A nanobody against a DUF6894 domain-containing protein from Mesorhizobium

The target, a DUF6894 domain-containing protein from an unclassified Mesorhizobium, or possibly one domain of it, has the sequence: MVRDVRATMTIYYFDVEENGELTPDRAGVECTDFNHAKKEAVRAIVDMTRDALPDGDHHELQLTVRDKSGAVVLEVTLNFDARSGSR

The starting binder is a nanobody (VHH): EVQLLESGGGEVQPGGSLRLSCAASGFPFRFFVMSWYRQAPGKQREWVSTINRRGSTDYAESVKGRFTISRDNAKNTLYLQMSSLRAEDTAVYYCAKARSLDLSLEEPSEDFAYWGQGTLVTVKP

This is the structural model for those sequences.
Amino acid sequence: MVRDVRATMTIYYFDVEENGELTPDRAGVECTDFNHAKKEAVRAIVDMTRDALPDGDHHELQLTVRDKSGAVVLEVTLNFDARSGSR
Amino acid sequence: EVQLLESGGGEVQPGGSLRLSCAASGFPFRFFVMSWYRQAPGKQREWVSTINRRGSTDYAESVKGRFTISRDNAKNTLYLQMSSLRAEDTAVYYCAKARSLDLSLEEPSEDFAYWGQGTLVTVKP
């Protein structure tokens, strides 16, 4: 099957949940394909986690990627827990 | 709803300074590449500066050394500190959200980037 290369850009929406607080993405990101969106989601969650550290004993990030129909096509989660013993 | 609201424009003498602000909403601001563009009367809109989510910056040659882009992710706000202003800097300045997450090289955005209504900067003759 021959594909029209001019129709390769696909929009995905990158919702961010940080420590339970959701920020929906109403703008979207143009990507070449799902693998591009997946790579960007993983890169972004690592960058955001690095920027947040050291931010106490717990940090939870979830990045949810939705297509233009609203369907969730990827979830990426990164959690940090530091637990102290009794002193 | 996606909104980008620029402010801080005004009249200034040559050699003066101004700080522009852009309040953003409707998307996870800290996640995205943000840019400033400007449009002088009778000219095409031109790229000014870009900052990525890690704080790396790039500038048009005409403003390098005089303008500083920055962001405050906690306040969802993009800034442009302008100094050593010249008559050639007179323009409407626009805050823009990049179309992709990659740092696209000074790609002129046509109709696919979000940007605001602009703020006018006038440098007196």

The site spans a helical stretch of the target (Glu40, Arg43, Ala44, Asp47 and Met48), strand residues including Phe14, Val16, Thr23 and Val29 to Cys31, and the loop from Pro24 to Gly28. It mixes hydrophobic side chains with acidic ones. The nanobody's CDR1 reaches from the loop across the strands to the helix, CDR2 meets the helix, and CDR3 lies against Val29, Glu30 and their surroundings.

All structures here are computed, and every shift in binding is a prediction, with no measurement behind it. Residues are numbered sequentially along each chain, without an antibody numbering scheme. Each nanobody mutant is made from and compared with the reference, the best design so far.

The first mutant changes Arg54 to Tyr in CDR2, where the arginine lies against the target's Asp47 and forms a salt bridge with it. It scores far below the reference, and the arginine stays. No reliable pose emerges, so the reason can only be inferred: a neutral ring cannot replace the pairing of opposite charges.

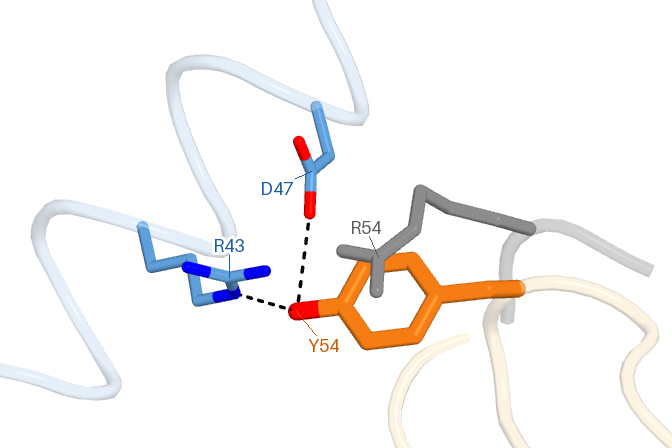
Arg54 to Tyr, with the old side chain in gray, the new one in orange, and the target's Arg43 and Asp47 in blue. Throughout, dashed lines are the polar contacts of just the one model drawn; the text counts only contacts that most of the models share.

Ser104 to Pro alters a CDR3 residue that has no lasting contact with the target. The mutant ranks about level with the reference and is not kept. Proline makes no stable contact either, and a new salt bridge between the binder's Asp111 and the target's Arg6 brings no evident benefit.

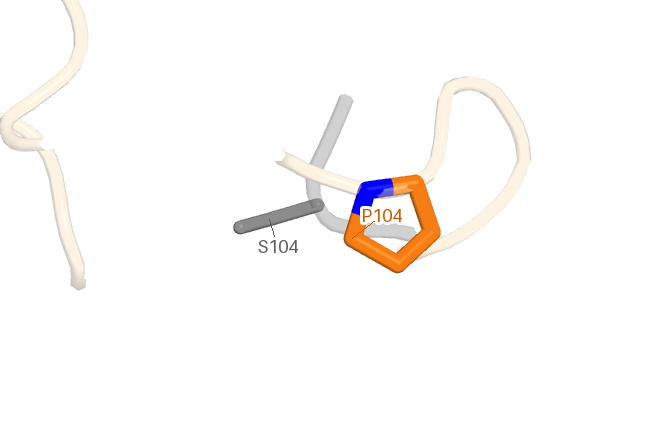
Ser104 to Pro, with no target residue near enough to be drawn.

Leu101 to Phe changes a CDR3 side chain that rests on the target's Phe14, Val29 and Glu40. This mutant ranks better and becomes the reference. Phenylalanine keeps those partners and also reaches Cys31, while the binder's Arg53 gains contact with the target's Arg43. The broad, flat ring probably fills the largely hydrophobic space between strands and helix more completely.

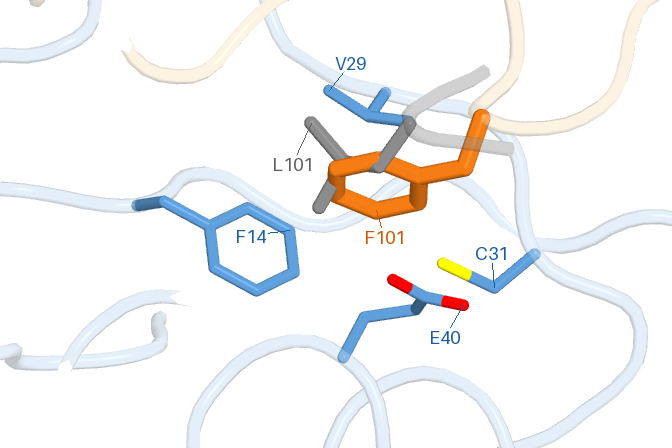
Leu101 to Phe among the target's Phe14, Val29, Cys31 and Glu40.

In CDR1, Pro28 to Val replaces a ring that sits against the target's Val16, Thr23 and Asp25. The result ranks far worse, and proline is retained. Valine still meets Val16 and Thr23 but misses Asp25, and the binder's Phe27 parts from the target's Ala27. Since the two residues are similar in size, the loss suggests that proline's shape or its restraint of the backbone matters.

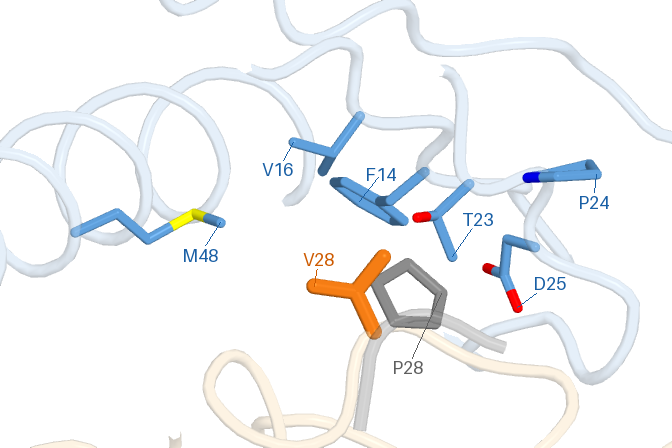
Pro28 to Val, with target residues including Val16, Thr23 and Asp25.

Phe101 to Met puts a flexible chain in place of the ring that touches the target's Phe14, Val29, Cys31 and Glu40. It scores below the reference and is dropped. Methionine makes the contacts that leucine made and likewise misses Cys31, which supports the idea that filling this space counts in addition to being hydrophobic.

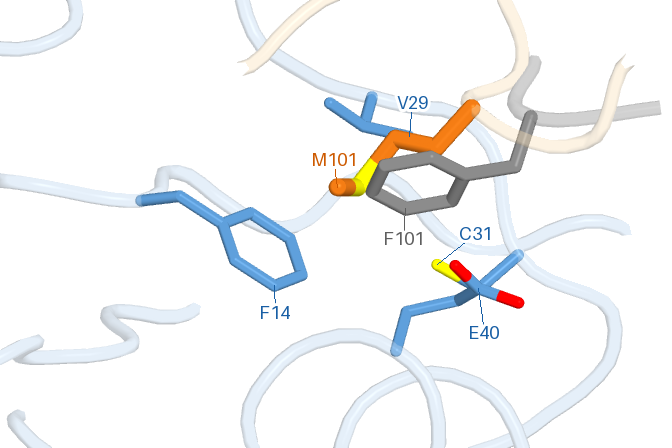
Phe101 to Met beside the target's Phe14, Val29, Cys31 and Glu40.

Pro28 to Leu brings a larger aliphatic group to the spot where proline meets the target's Val16, Thr23 and Asp25. This mutant ranks far worse and is discarded. It cannot be placed on the target with confidence, leaving no contacts to interpret, though extra bulk and a looser backbone are both plausible causes.

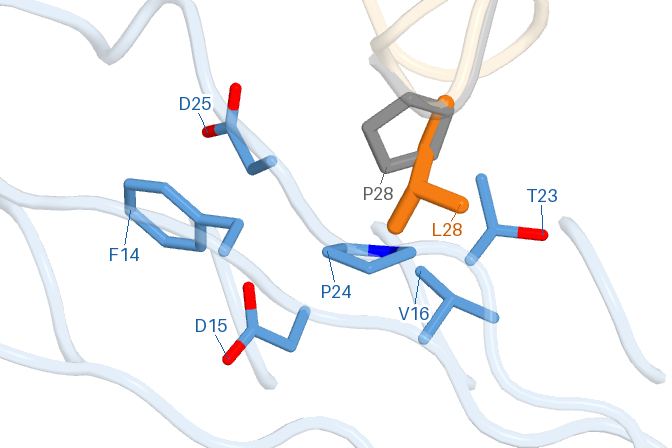
Pro28 to Leu, laid onto the reference pose, near the target's Val16, Thr23 and Asp25.

Arg53 to Lys changes a CDR2 residue that forms salt bridges with the target's Glu40 and Asp47 and lies along Arg43 and Ala44. The mutant scores below the reference, so arginine remains. Lysine holds only the bridge to Glu40. Positive charge alone seems insufficient, as arginine's longer reach and broad guanidinium group can link acids two helical turns apart.

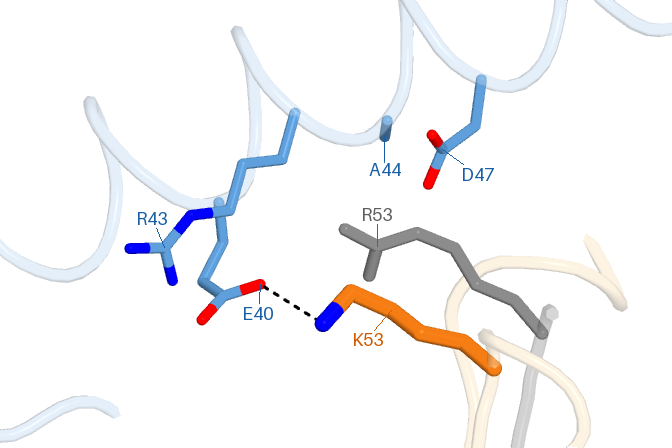
Arg53 to Lys facing the target's Glu40, Arg43, Ala44 and Asp47.

Phe31 to Ile replaces a CDR1 ring that, in the current reference, contacts the target's Ala44, Met48 and Leu63. It scores above the reference and takes its place, so later mutants start from both Ile31 and Phe101. Isoleucine keeps Ala44 and Met48 and exchanges Leu63 for Phe14. A compact, branched side chain may sit more comfortably between helix and strand, although the exchange of contacts does not by itself explain the gain.

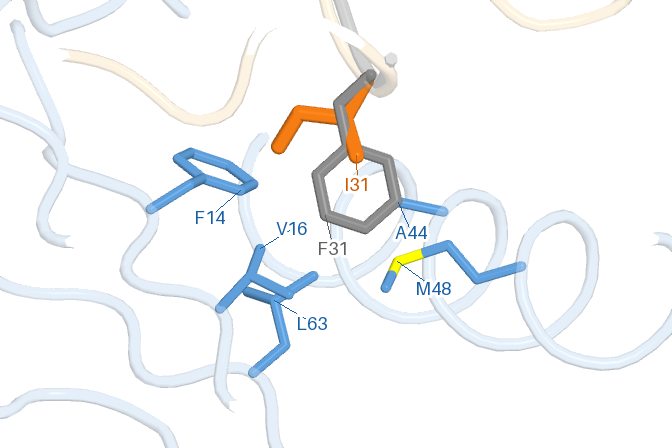
Phe31 to Ile among the target's Phe14, Val16, Ala44, Met48 and Leu63.

Pro28 to Met sets an unbranched chain where proline touches the target's Val16, Thr23 and Asp25. The mutant scores far below the reference and is set aside. Methionine contacts Val16, Thr23 and Met48, the binder's Phe32 gains the target's Phe14, and the binder's Tyr114 forms a hydrogen bond to the target backbone at Arg26. Yet, as with valine, residue 28 loses Asp25 and the neighbouring Phe27 loses the target's Ala27. The added contacts apparently cannot make up for a poorer fit against the target's loop.

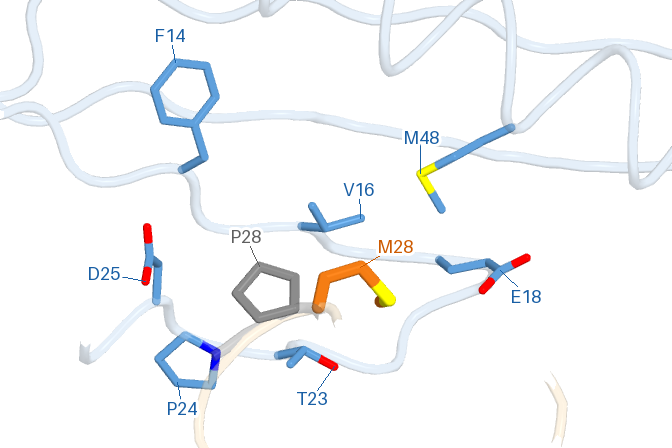
Pro28 to Met, with target residues including Val16, Thr23, Asp25 and Met48.

Glu107 to Lys reverses the charge of a CDR3 residue with no persistent partner on the target. The ranking is essentially unchanged, and the reference stands. Lysine finds no partner either, so the sign of the charge here appears to matter little.

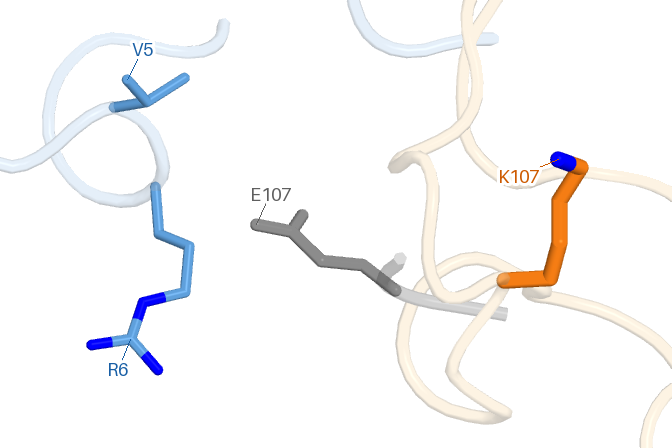
Glu107 to Lys, with the target's Val5 and Arg6.

Phe101 to Thr puts a small polar residue where the ring meets the target's Phe14, Val29, Cys31 and Glu40. It ranks worse and is not carried forward. Threonine touches Val29 and forms a hydrogen bond with Glu40, but leaves Phe14 and Cys31, and the binder's Asp102 now lies near the similarly charged Glu40. Lost hydrophobic packing, perhaps with some repulsion, probably outweighs the hydrogen bond.

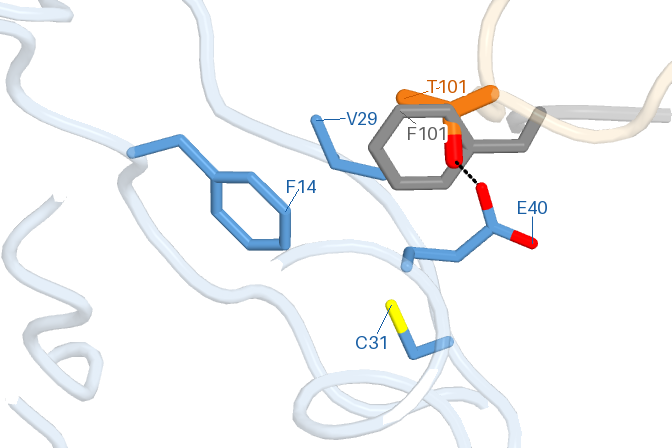
Phe101 to Thr beside the target's Phe14, Val29, Cys31 and Glu40.

Glu107 to Tyr substitutes an aromatic ring for the glutamate, which makes no regular contact with the target. The mutant scores on a par with the reference, which is retained. Tyrosine also stays unengaged. Elsewhere, the binder's Ser100 meets the target's Glu30, its Tyr114 forms a hydrogen bond to the target backbone at Ala27, and its Asp102 approaches the like charge of the target's Glu40, with no clear net effect.

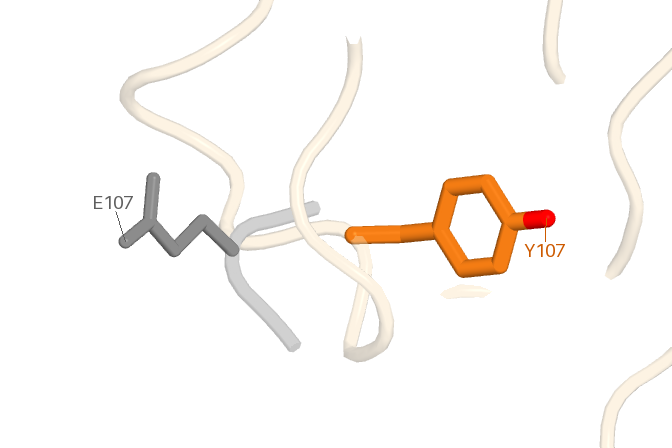
Glu107 to Tyr, with the old binder laid onto the new pose and no target residue near enough to be drawn.

Arg99 to Gln neutralizes a CDR3 residue that engages the target's Glu30 through packing, a salt bridge and a hydrogen bond between backbones, while lying near the target's positive Arg6. It ranks about the same and is not adopted. Only the backbone hydrogen bond survives. That bond may be the important part, or relief from repulsion by Arg6 may offset the lost salt bridge.

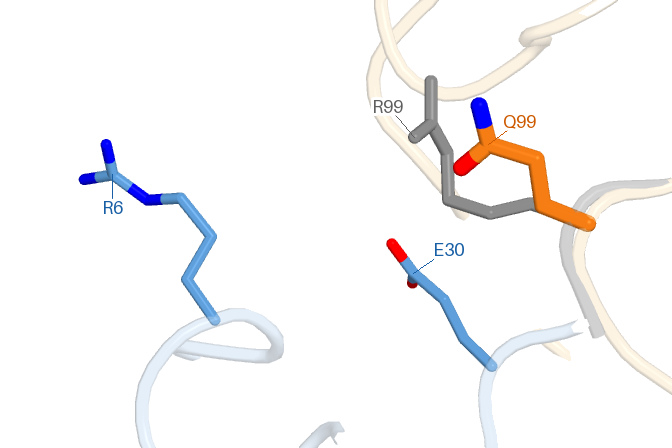
Arg99 to Gln, with the target's Arg6 and Glu30.

Lys97 to Asn shortens a CDR3 side chain that lies on the target's Ala27 and donates a hydrogen bond to the backbone of Gly28. The mutant scores neither clearly above nor below the reference, and lysine stays. Asparagine only grazes Ala27, while the binder's Phe32 settles against Ala27 and Gly28, possibly compensating. The binder's Ile31 also loses the target's Phe14 and Ala44, and its Arg53 gives up the bridge to Glu40 and nears the positive charge of the target's Arg43. The contacts do not explain why these losses cost so little.

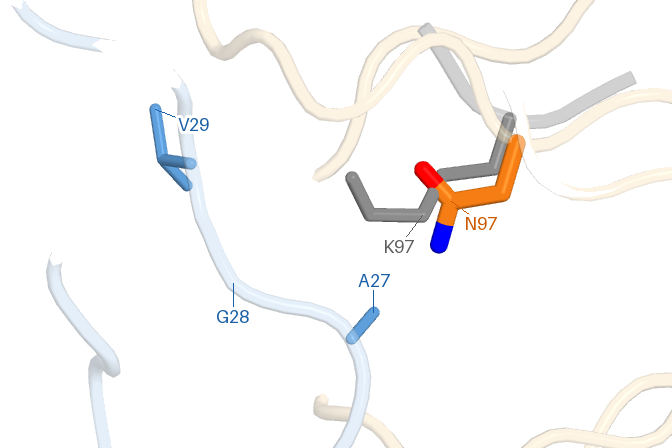
Lys97 to Asn next to the target's Ala27, Gly28 and Val29.

Ile31 to Gln introduces an amide where isoleucine contacts the target's Phe14, Ala44 and Met48. This mutant ranks far worse, and isoleucine is kept. Glutamine retains Ala44 and Met48 but loses Phe14, and the binder's Arg53 no longer packs against the target's Asp47. Burying a polar group among nonpolar side chains probably strips it of water without supplying replacement hydrogen bonds.

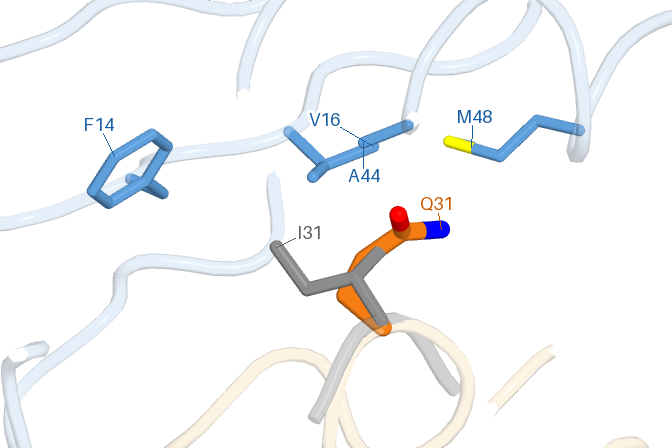
Ile31 to Gln among the target's Phe14, Val16, Ala44 and Met48.

Phe101 to Lys places a positive charge where the ring lies against the target's Phe14, Val29, Cys31 and Glu40. It scores far below the reference and is dropped. The pose shifts, and lysine makes no stable contact, even with Glu40. The binder's Ile31 loses the target's Phe14, and its Arg99 loses both packing and salt bridge with the target's Glu30. The hydrophobic patch seems unable to accommodate a charge, with effects that spread across the interface.

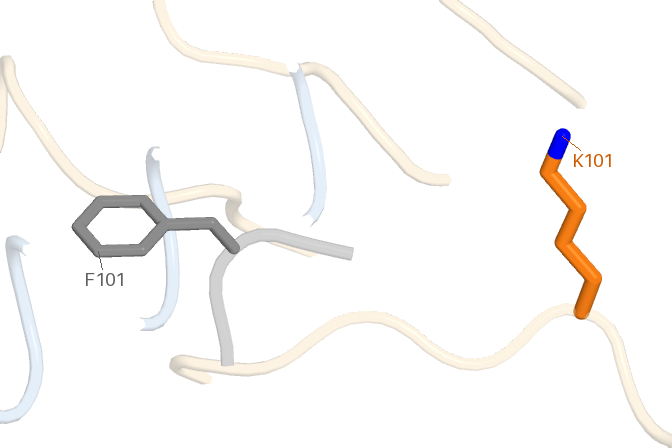
Phe101 to Lys, with the old binder laid onto the new pose and no target residue near enough to be drawn.

Arg53 to Tyr replaces the side chain that bridges the target's Glu40 and Asp47 and rests on Arg43, Ala44 and Asp47. The mutant ranks worse, leaving the reference as it is. Tyrosine touches only Arg43. As with lysine at this position, the likely cost is the failure to engage both acids.

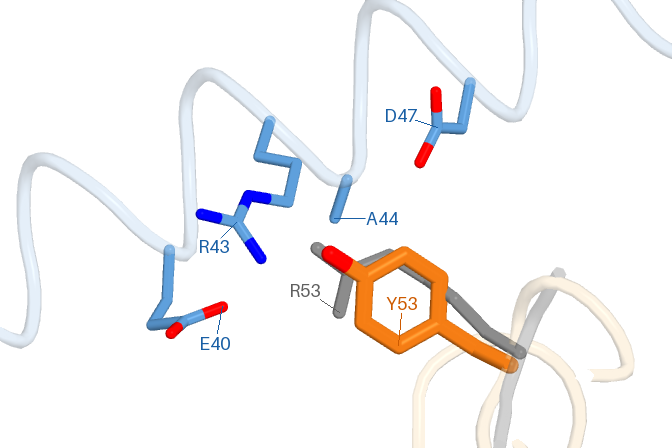
Arg53 to Tyr facing the target's Glu40, Arg43, Ala44 and Asp47.

The best design overall combines Leu101 to Phe with Phe31 to Ile. It ranks far better than the starting nanobody, and its interface is predicted with confidence.

Its sequence is: EVQLLESGGGEVQPGGSLRLSCAASGFPFRIFVMSWYRQAPGKQREWVSTINRRGSTDYAESVKGRFTISRDNAKNTLYLQMSSLRAEDTAVYYCAKARSFDLSLEEPSEDFAYWGQGTLVTVKP

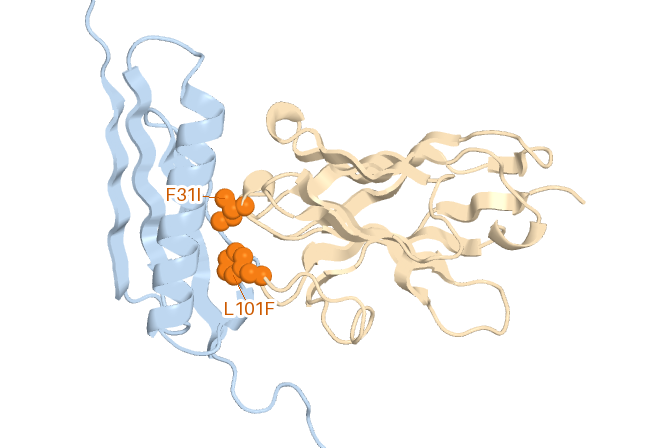
The whole final complex, with the target in pale blue, the binder in pale orange, and the binder's Ile31 and Phe101 side chains as orange spheres.

Against this target, the predictions favor a binder that covers the surface around the target's Phe14 with well-fitted hydrophobic side chains. At binder position 101 the best residue tried is phenylalanine, which extends to the target's Cys31. At position 31 it is the more compact isoleucine, set against the target's Phe14, Ala44 and Met48. Binder position 28 calls for proline beside the target's loop, and positions 53 and 54 for arginines, the former pairing with the target's Glu40 and both with Asp47.

The changes to avoid, by the same predictions, are polar side chains at binder positions 31 and 101, a positive charge at 101, open-chain hydrophobic substitutes for Pro28, and the loss of either CDR2 arginine, even to lysine at 53. Positions 97 and 99 each tolerate the neutral amide tried, and the changes at 104 and 107, which lack lasting contact with the target, make little difference to predicted binding.